# Reading the interface of a minibinder against YxlF

The target is the putative ABC transporter ATP-binding protein YxlF from Bacillota.

Target sequence: MLKISGLSKKFKKKVIIDNVDLELEFGNIYGFIGPNGSGKSVFFKTICGFLKADSGTVVLNDQVIGKDIDFLPDLGVLIEKPGFIENYTQYDNLKYLAQIKNIINDEEIRTALEMVGLELDNNEKVKNFSLGMRQRLAIAQAIMEKQKILILDEPFNGLDKQGVAQIKQLLLELKSPDRLILLTSHIAGDIEELSDYIFEFTAGKIIPVSLQDA

Starting binder: GRREITVPLPVTDSLRAIAPLLADFADAQGVEFEEGETYAFDLNGLVIDLYAESVEDDPDDGTREVIFNAYAYPADDPESRSEEPNLTIDAIFN

Nothing here is measured in a lab: the structures are predicted, and each effect is judged by how a model scores the interface.

## Backbone hydrogen bonds and the helix face

Round 1 combines Asn44Thr in a binder loop with Asn86Gln in strand 5, and the modelled interface deteriorates sharply. Originally, Asn44 hydrogen-bonds to target Gln99 and the Ile100 backbone, while Asn86 bonds to the target's Phe84 backbone. The variant cannot be placed reliably on the target. Such bonds may need asparagine's exact reach, but neither mutation can be blamed alone. The starting design remains the current lead.

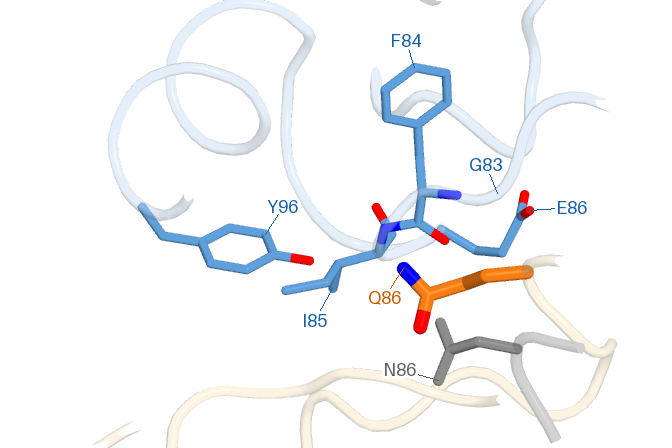
Asn86Gln near target Gly83, Phe84 and Ile85, with the old side chain gray, the new one orange and target residues blue. Dashes in these pictures mark polar contacts in a single prediction; the text follows the consensus of the predictions, so the two can differ.

Round 2 puts Pro20Tyr and Phe25Arg into helix 1, and predicted binding is much stronger. Neither old residue holds a steady contact. Now Tyr20 hydrogen-bonds to target Lys45 and lies against it and Phe50, while Arg25 rests on target Phe71. Binder residues 11, 12 and 16 also gain hydrogen bonds, although a few other contacts disappear. Wider coverage and a helix freed of proline could both contribute. The pair becomes the current lead.

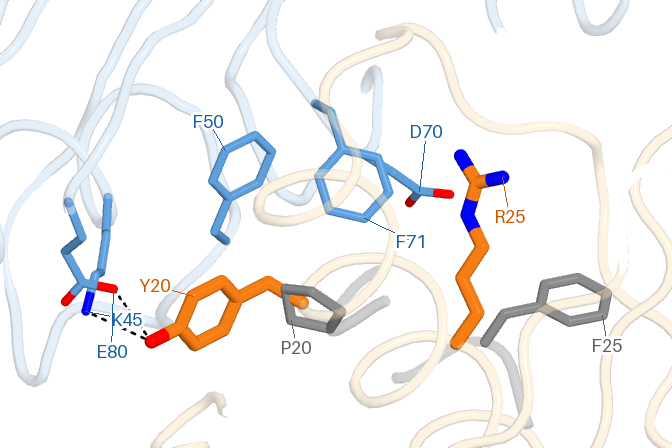
Pro20Tyr and Phe25Arg with target Lys45, Phe50, Asp70 and Phe71.

## Loops and strands around the site

Round 3 tries the loop mutations Asn44Trp and Gly45Tyr, with a negative predicted effect. Tyr45 reaches target Tyr96 and Gln99, but Trp44 gives up the asparagine's hydrogen bonds, and binder Leu43 leaves target Ile100. The new aromatic packing apparently cannot repay those losses, though the two mutations are not separated.

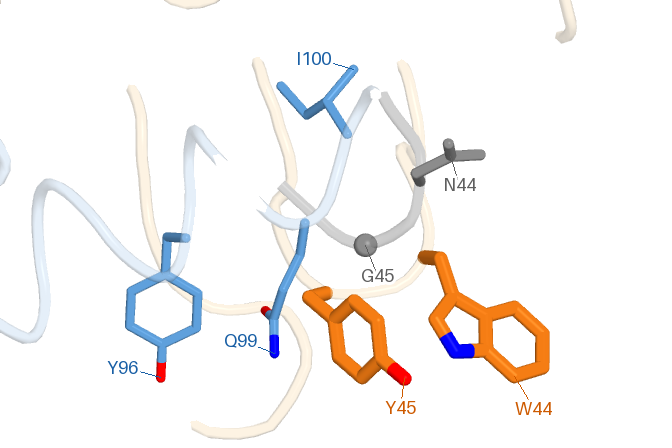
Asn44Trp and Gly45Tyr beside target Tyr96, Gln99 and Ile100.

Round 4 pairs Asp61His in a loop with Glu65Gly in strand 4, and the score is essentially unchanged. Glu65's packing against target Phe11 and salt bridge to Lys12 vanish, as does Asp61's glancing contact with target Lys13. This edge of the site seems to contribute little. The current lead stays.

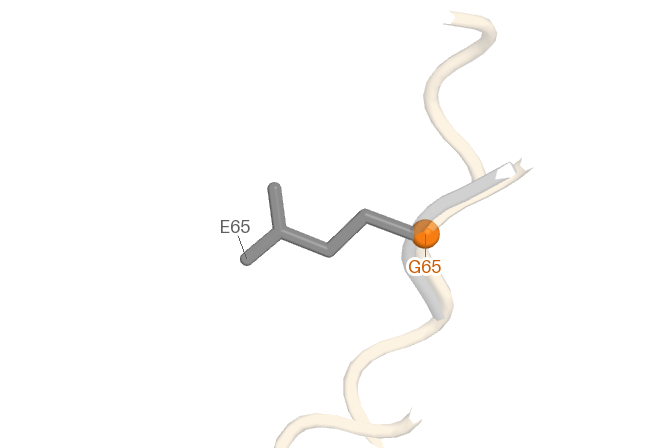
Glu65Gly, with the old binder overlaid on the new pose and no target residue near enough to draw.

In round 5, Asp13Ser changes the loop before helix 1, and the modelled interface improves. Asp13 presses against target Leu97, Gln141 and Met144, with its negative charge close to target Glu145. Serine only brushes Leu97 and Gln141. Removing the repulsion probably matters more than the lost packing, and Ser13 joins the current lead.

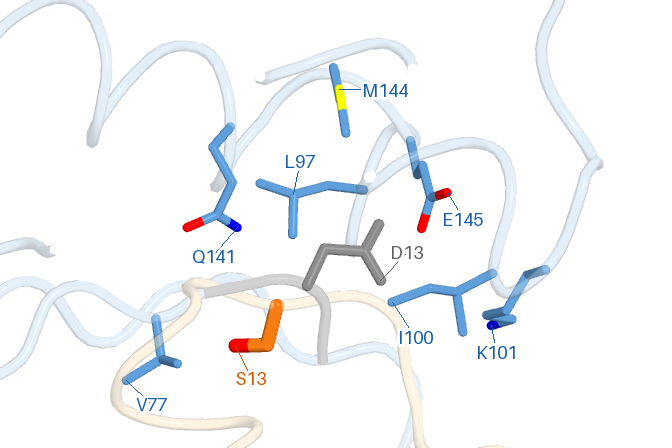
Asp13Ser among target Leu97, Gln141, Met144 and Glu145.

Round 6 tests Leu87Glu in strand 5, which is inferior by the score. Leucine just grazes target Gly83, whereas glutamate packs there and hydrogen-bonds to its backbone. One plausible cost is stripping water from a carboxylate, which a hydrogen bond may not repay. Leucine stays.

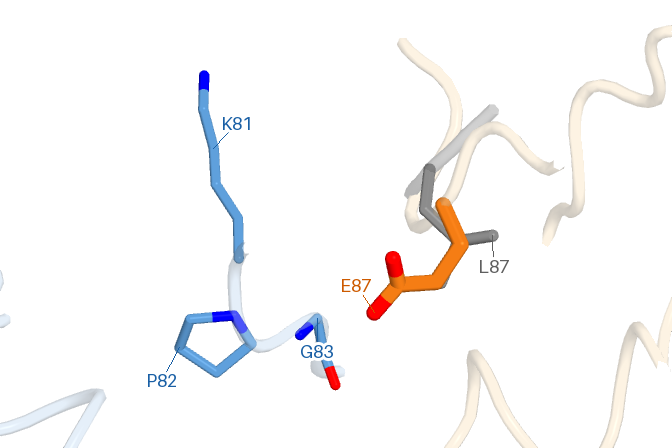
Leu87Glu next to target Lys81, Pro82 and Gly83.

Round 7 returns to the loop with Ser13Phe, and predicted binding is weaker. The ring trades serine's light contacts for target Phe50, Leu75 and Val77. Meanwhile, binder Tyr20 loses target Phe50 and binder Asp24 loses target Phe71, so the ring may be crowding the helix. Together with round 5, this suggests that position 13 suits a small, uncharged residue.

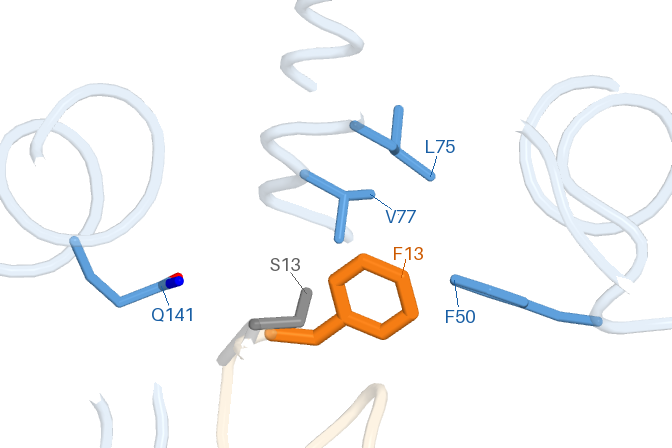
Ser13Phe with target Phe50, Leu75, Val77 and Gln141.

With Ala72Leu in strand 4, round 8 sees the modelled interface deteriorate. A marginal contact with target Ile85 becomes full packing, but binder Ser14, Leu15 and Tyr20 lose contacts with target Gln141, Phe84 and Lys45, respectively. The extra bulk probably shifts how the binder sits.

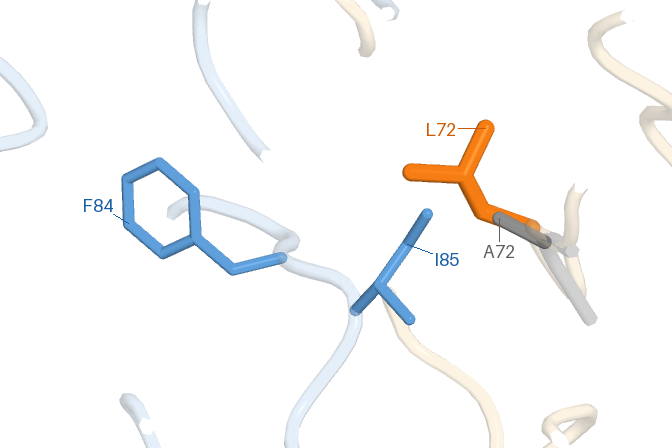
Ala72Leu beside target Phe84 and Ile85.

Round 9 makes Leu46Phe in strand 3, and the predicted effect is negative. Leucine touches target Tyr96, and phenylalanine extends that to Ile85, Leu97 and Ile100. Binder Leu15, however, comes off target Phe84. As in round 8, filling space locally may disturb the fit elsewhere.

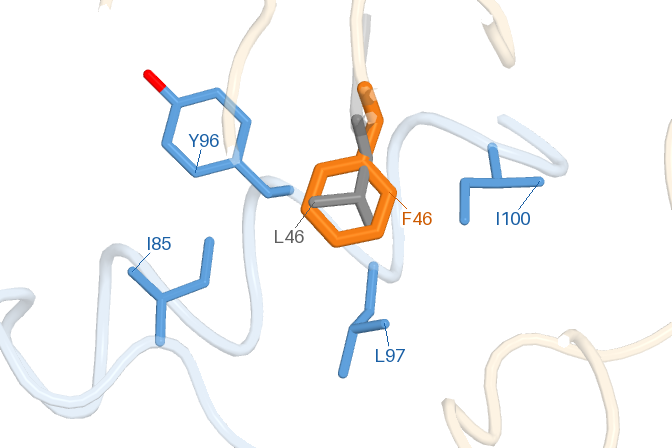
Leu46Phe with target Ile85, Tyr96, Leu97 and Ile100.

Round 10 introduces Ser14Arg just before the helix, and predicted binding is far weaker. The backbone hydrogen bond from Ser14 to target Gln141 gives way to packing against target Val77, Leu78 and Gln141 and a bond to the Ile79 backbone. Binder Tyr20 also stops packing against target Lys45. A long, charged side chain is probably costly among these mostly nonpolar neighbours. The current lead is still the round 5 design.

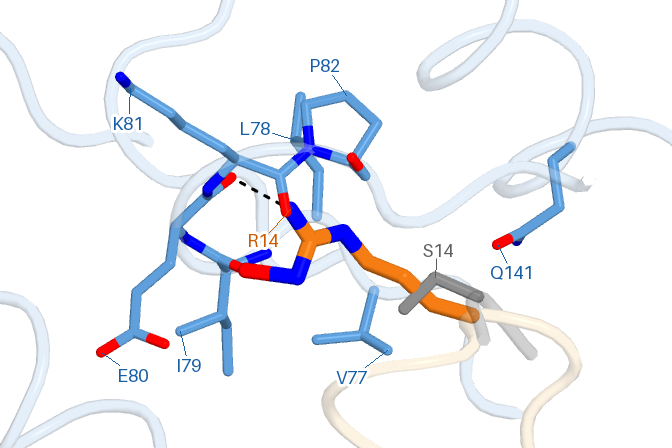
Ser14Arg among target Val77, Leu78, Ile79 and Gln141.

## Helix 1 and its surroundings

Round 11 shortens a helix residue with Leu21Val, and the score holds level. Leucine spans target Phe50 and Phe71, while valine keeps only Phe71. Reaching Phe50 from here looks dispensable, but the mutation is not kept.

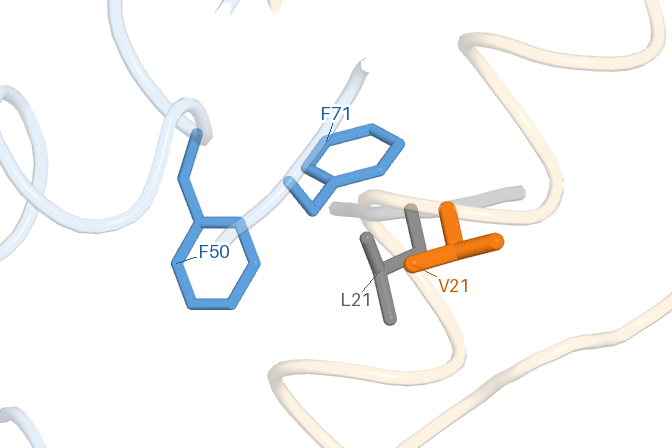
Leu21Val facing target Phe50 and Phe71.

Round 12 combines Leu21Tyr with the loop mutation Ser80Lys, and the predicted effect is neutral. Tyr21 likewise retains only target Phe71, and Lys80 leans on target Tyr88, which serine hardly reaches. The mutations could be individually neutral or could cancel, and neither is carried forward.

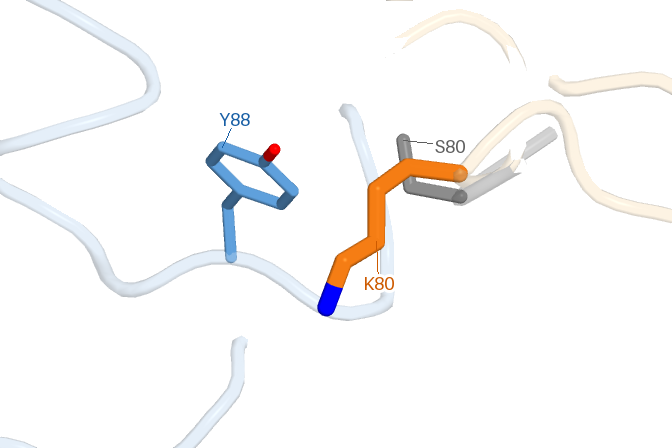
Ser80Lys beside target Tyr88.

Round 13 brings Leu9His to the loop ahead of the helix, leaving predicted binding about the same. Both side chains merely skim target Ile100, which probably explains the indifference. Leu9 stays.

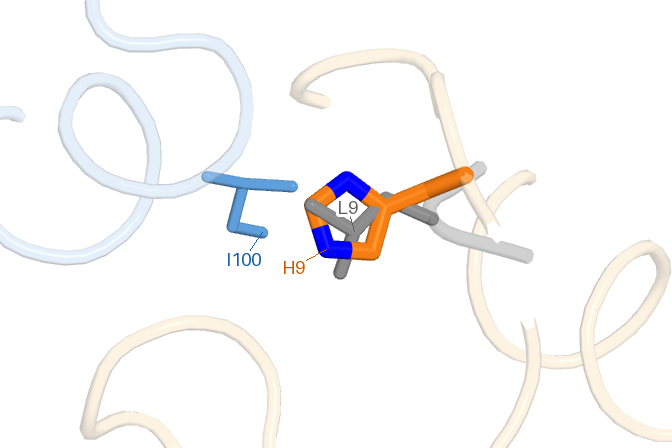
Leu9His near target Ile100.

In round 14, the helix mutation Tyr20Ile roughly ties with the current lead. Isoleucine keeps the packing against target Phe50 but loses tyrosine's hydrogen bonds to target Lys45 and Glu80. Those bonds therefore seem optional, perhaps because water serves exposed charges equally well. Tyr20 is retained.

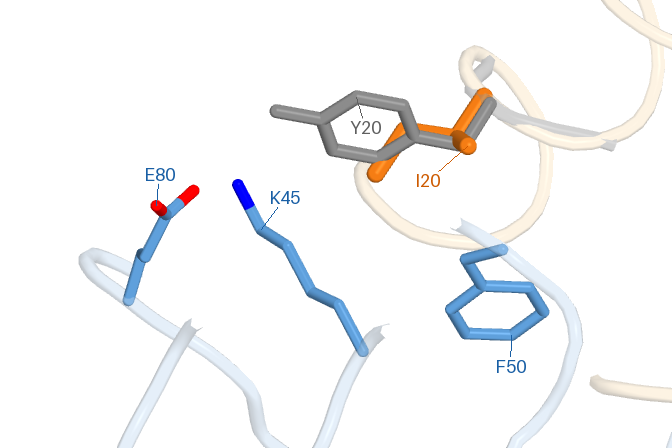
Tyr20Ile with target Lys45, Phe50 and Glu80.

Round 15 tries Leu21Gln, which is superior by the score. Glutamine keeps target Phe71 and drops Phe50, just as valine and tyrosine do, so the contacts do not explain the gain. A flexible side chain with a polar tip may simply suit this part of the helix. Gln21 enters the current lead.

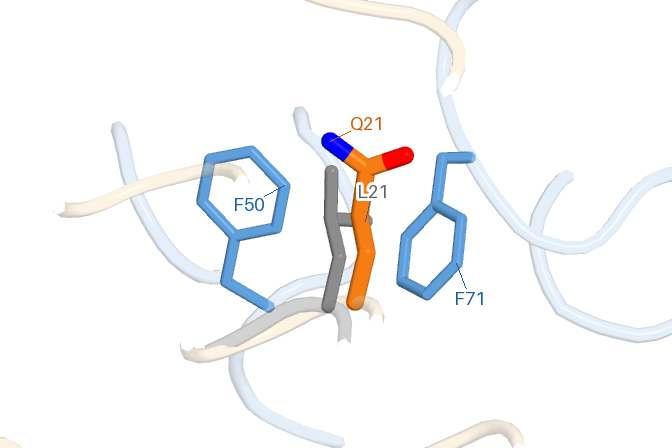
Leu21Gln facing target Phe50 and Phe71.

Round 16 places Val11Tyr in the preceding loop, with no appreciable predicted effect. A backbone hydrogen bond to target Lys101 is exchanged for packing against target Ile69 and Phe71. It looks like an even trade, and valine stays.

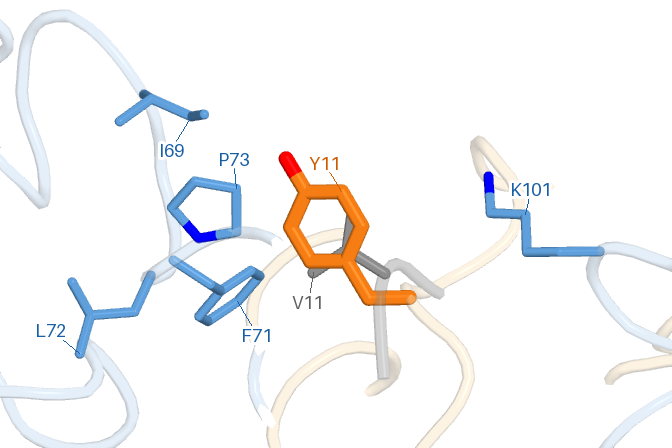
Val11Tyr near target Ile69, Phe71 and Lys101.

Round 17 changes the start of the helix with Leu15Phe and Arg16Glu, and the modelled interface deteriorates. Arg16 hydrogen-bonds to the target backbone at Ile79 and Lys81 and forms a salt bridge with Glu80. Glutamate loses these bonds and sets a like charge beside Glu80. Phe15 keeps target Gly83 but loses Phe84. The charge reversal is an obvious suspect, though it is not tested alone.

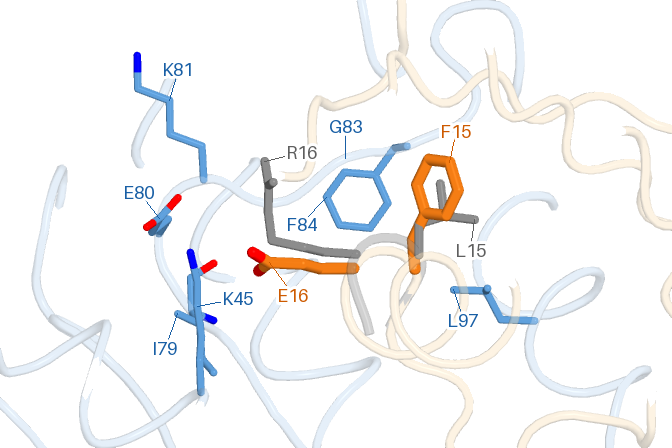
Leu15Phe and Arg16Glu with target Ile79, Glu80, Lys81, Gly83 and Phe84.

## Strand 4 and the target's tyrosines

Round 18 makes Pro74Val in strand 4, and predicted binding is much the same. Either residue sits against target Tyr88 and Tyr96, suggesting that a compact nonpolar side chain is enough. Proline is retained.

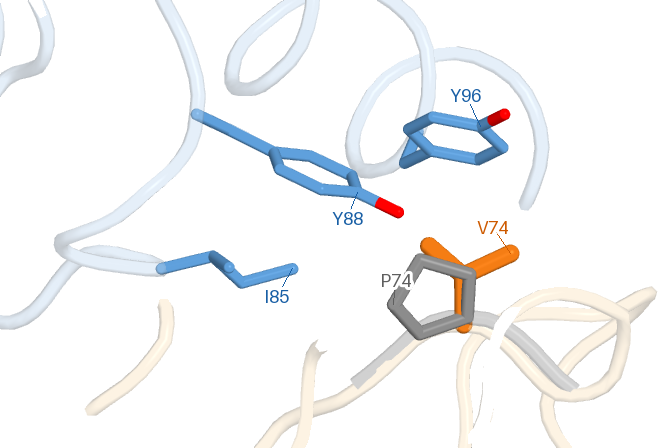
Pro74Val with target Ile85, Tyr88 and Tyr96.

## The interface as a whole

The best design is the round 15 variant, carrying Asp13Ser, Pro20Tyr, Leu21Gln and Phe25Arg. It is far superior to the start by the score, and its interface is confidently predicted. In this model, Ser13 hydrogen-bonds to target Glu145, and Arg25 forms a salt bridge with target Asp70.

Final binder: GRREITVPLPVTSSLRAIAYQLADRADAQGVEFEEGETYAFDLNGLVIDLYAESVEDDPDDGTREVIFNAYAYPADDPESRSEEPNLTIDAIFN

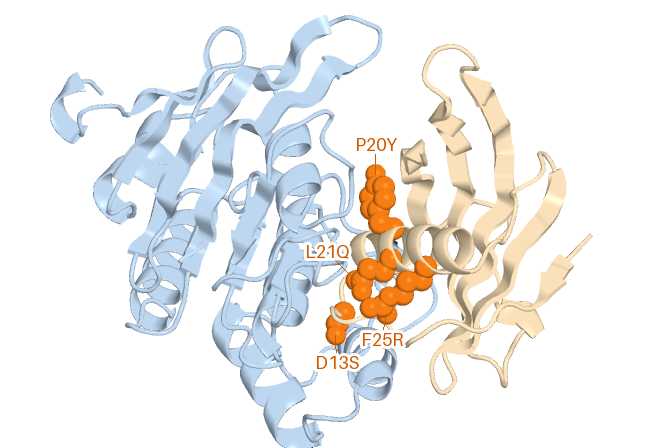
The whole final complex, with the target pale blue, the binder pale orange and side chains that differ from the start as orange spheres.

The predictions favor a binder helix that covers target Phe50 and Phe71, with tyrosine or isoleucine at 20, glutamine at 21 and arginine at 25, although the gain at 20 and 25 is seen only jointly. They also favor keeping Leu15 against target Gly83 and Phe84, and a positive Arg16 beside target Glu80. In the preceding loop, small, neutral serines fare best at 13 and 14. Elsewhere, the preferred designs retain Asn44 and Asn86 for bonds to the target backbone, and a compact nonpolar residue at 74.

The modelled results argue against acids near target Glu80 or Glu145, against a charge at binder position 14 or 87, and against extra bulk at 13, 46 or 72. Several of these mutations add local contacts while costing others, so each is best judged across the whole interface.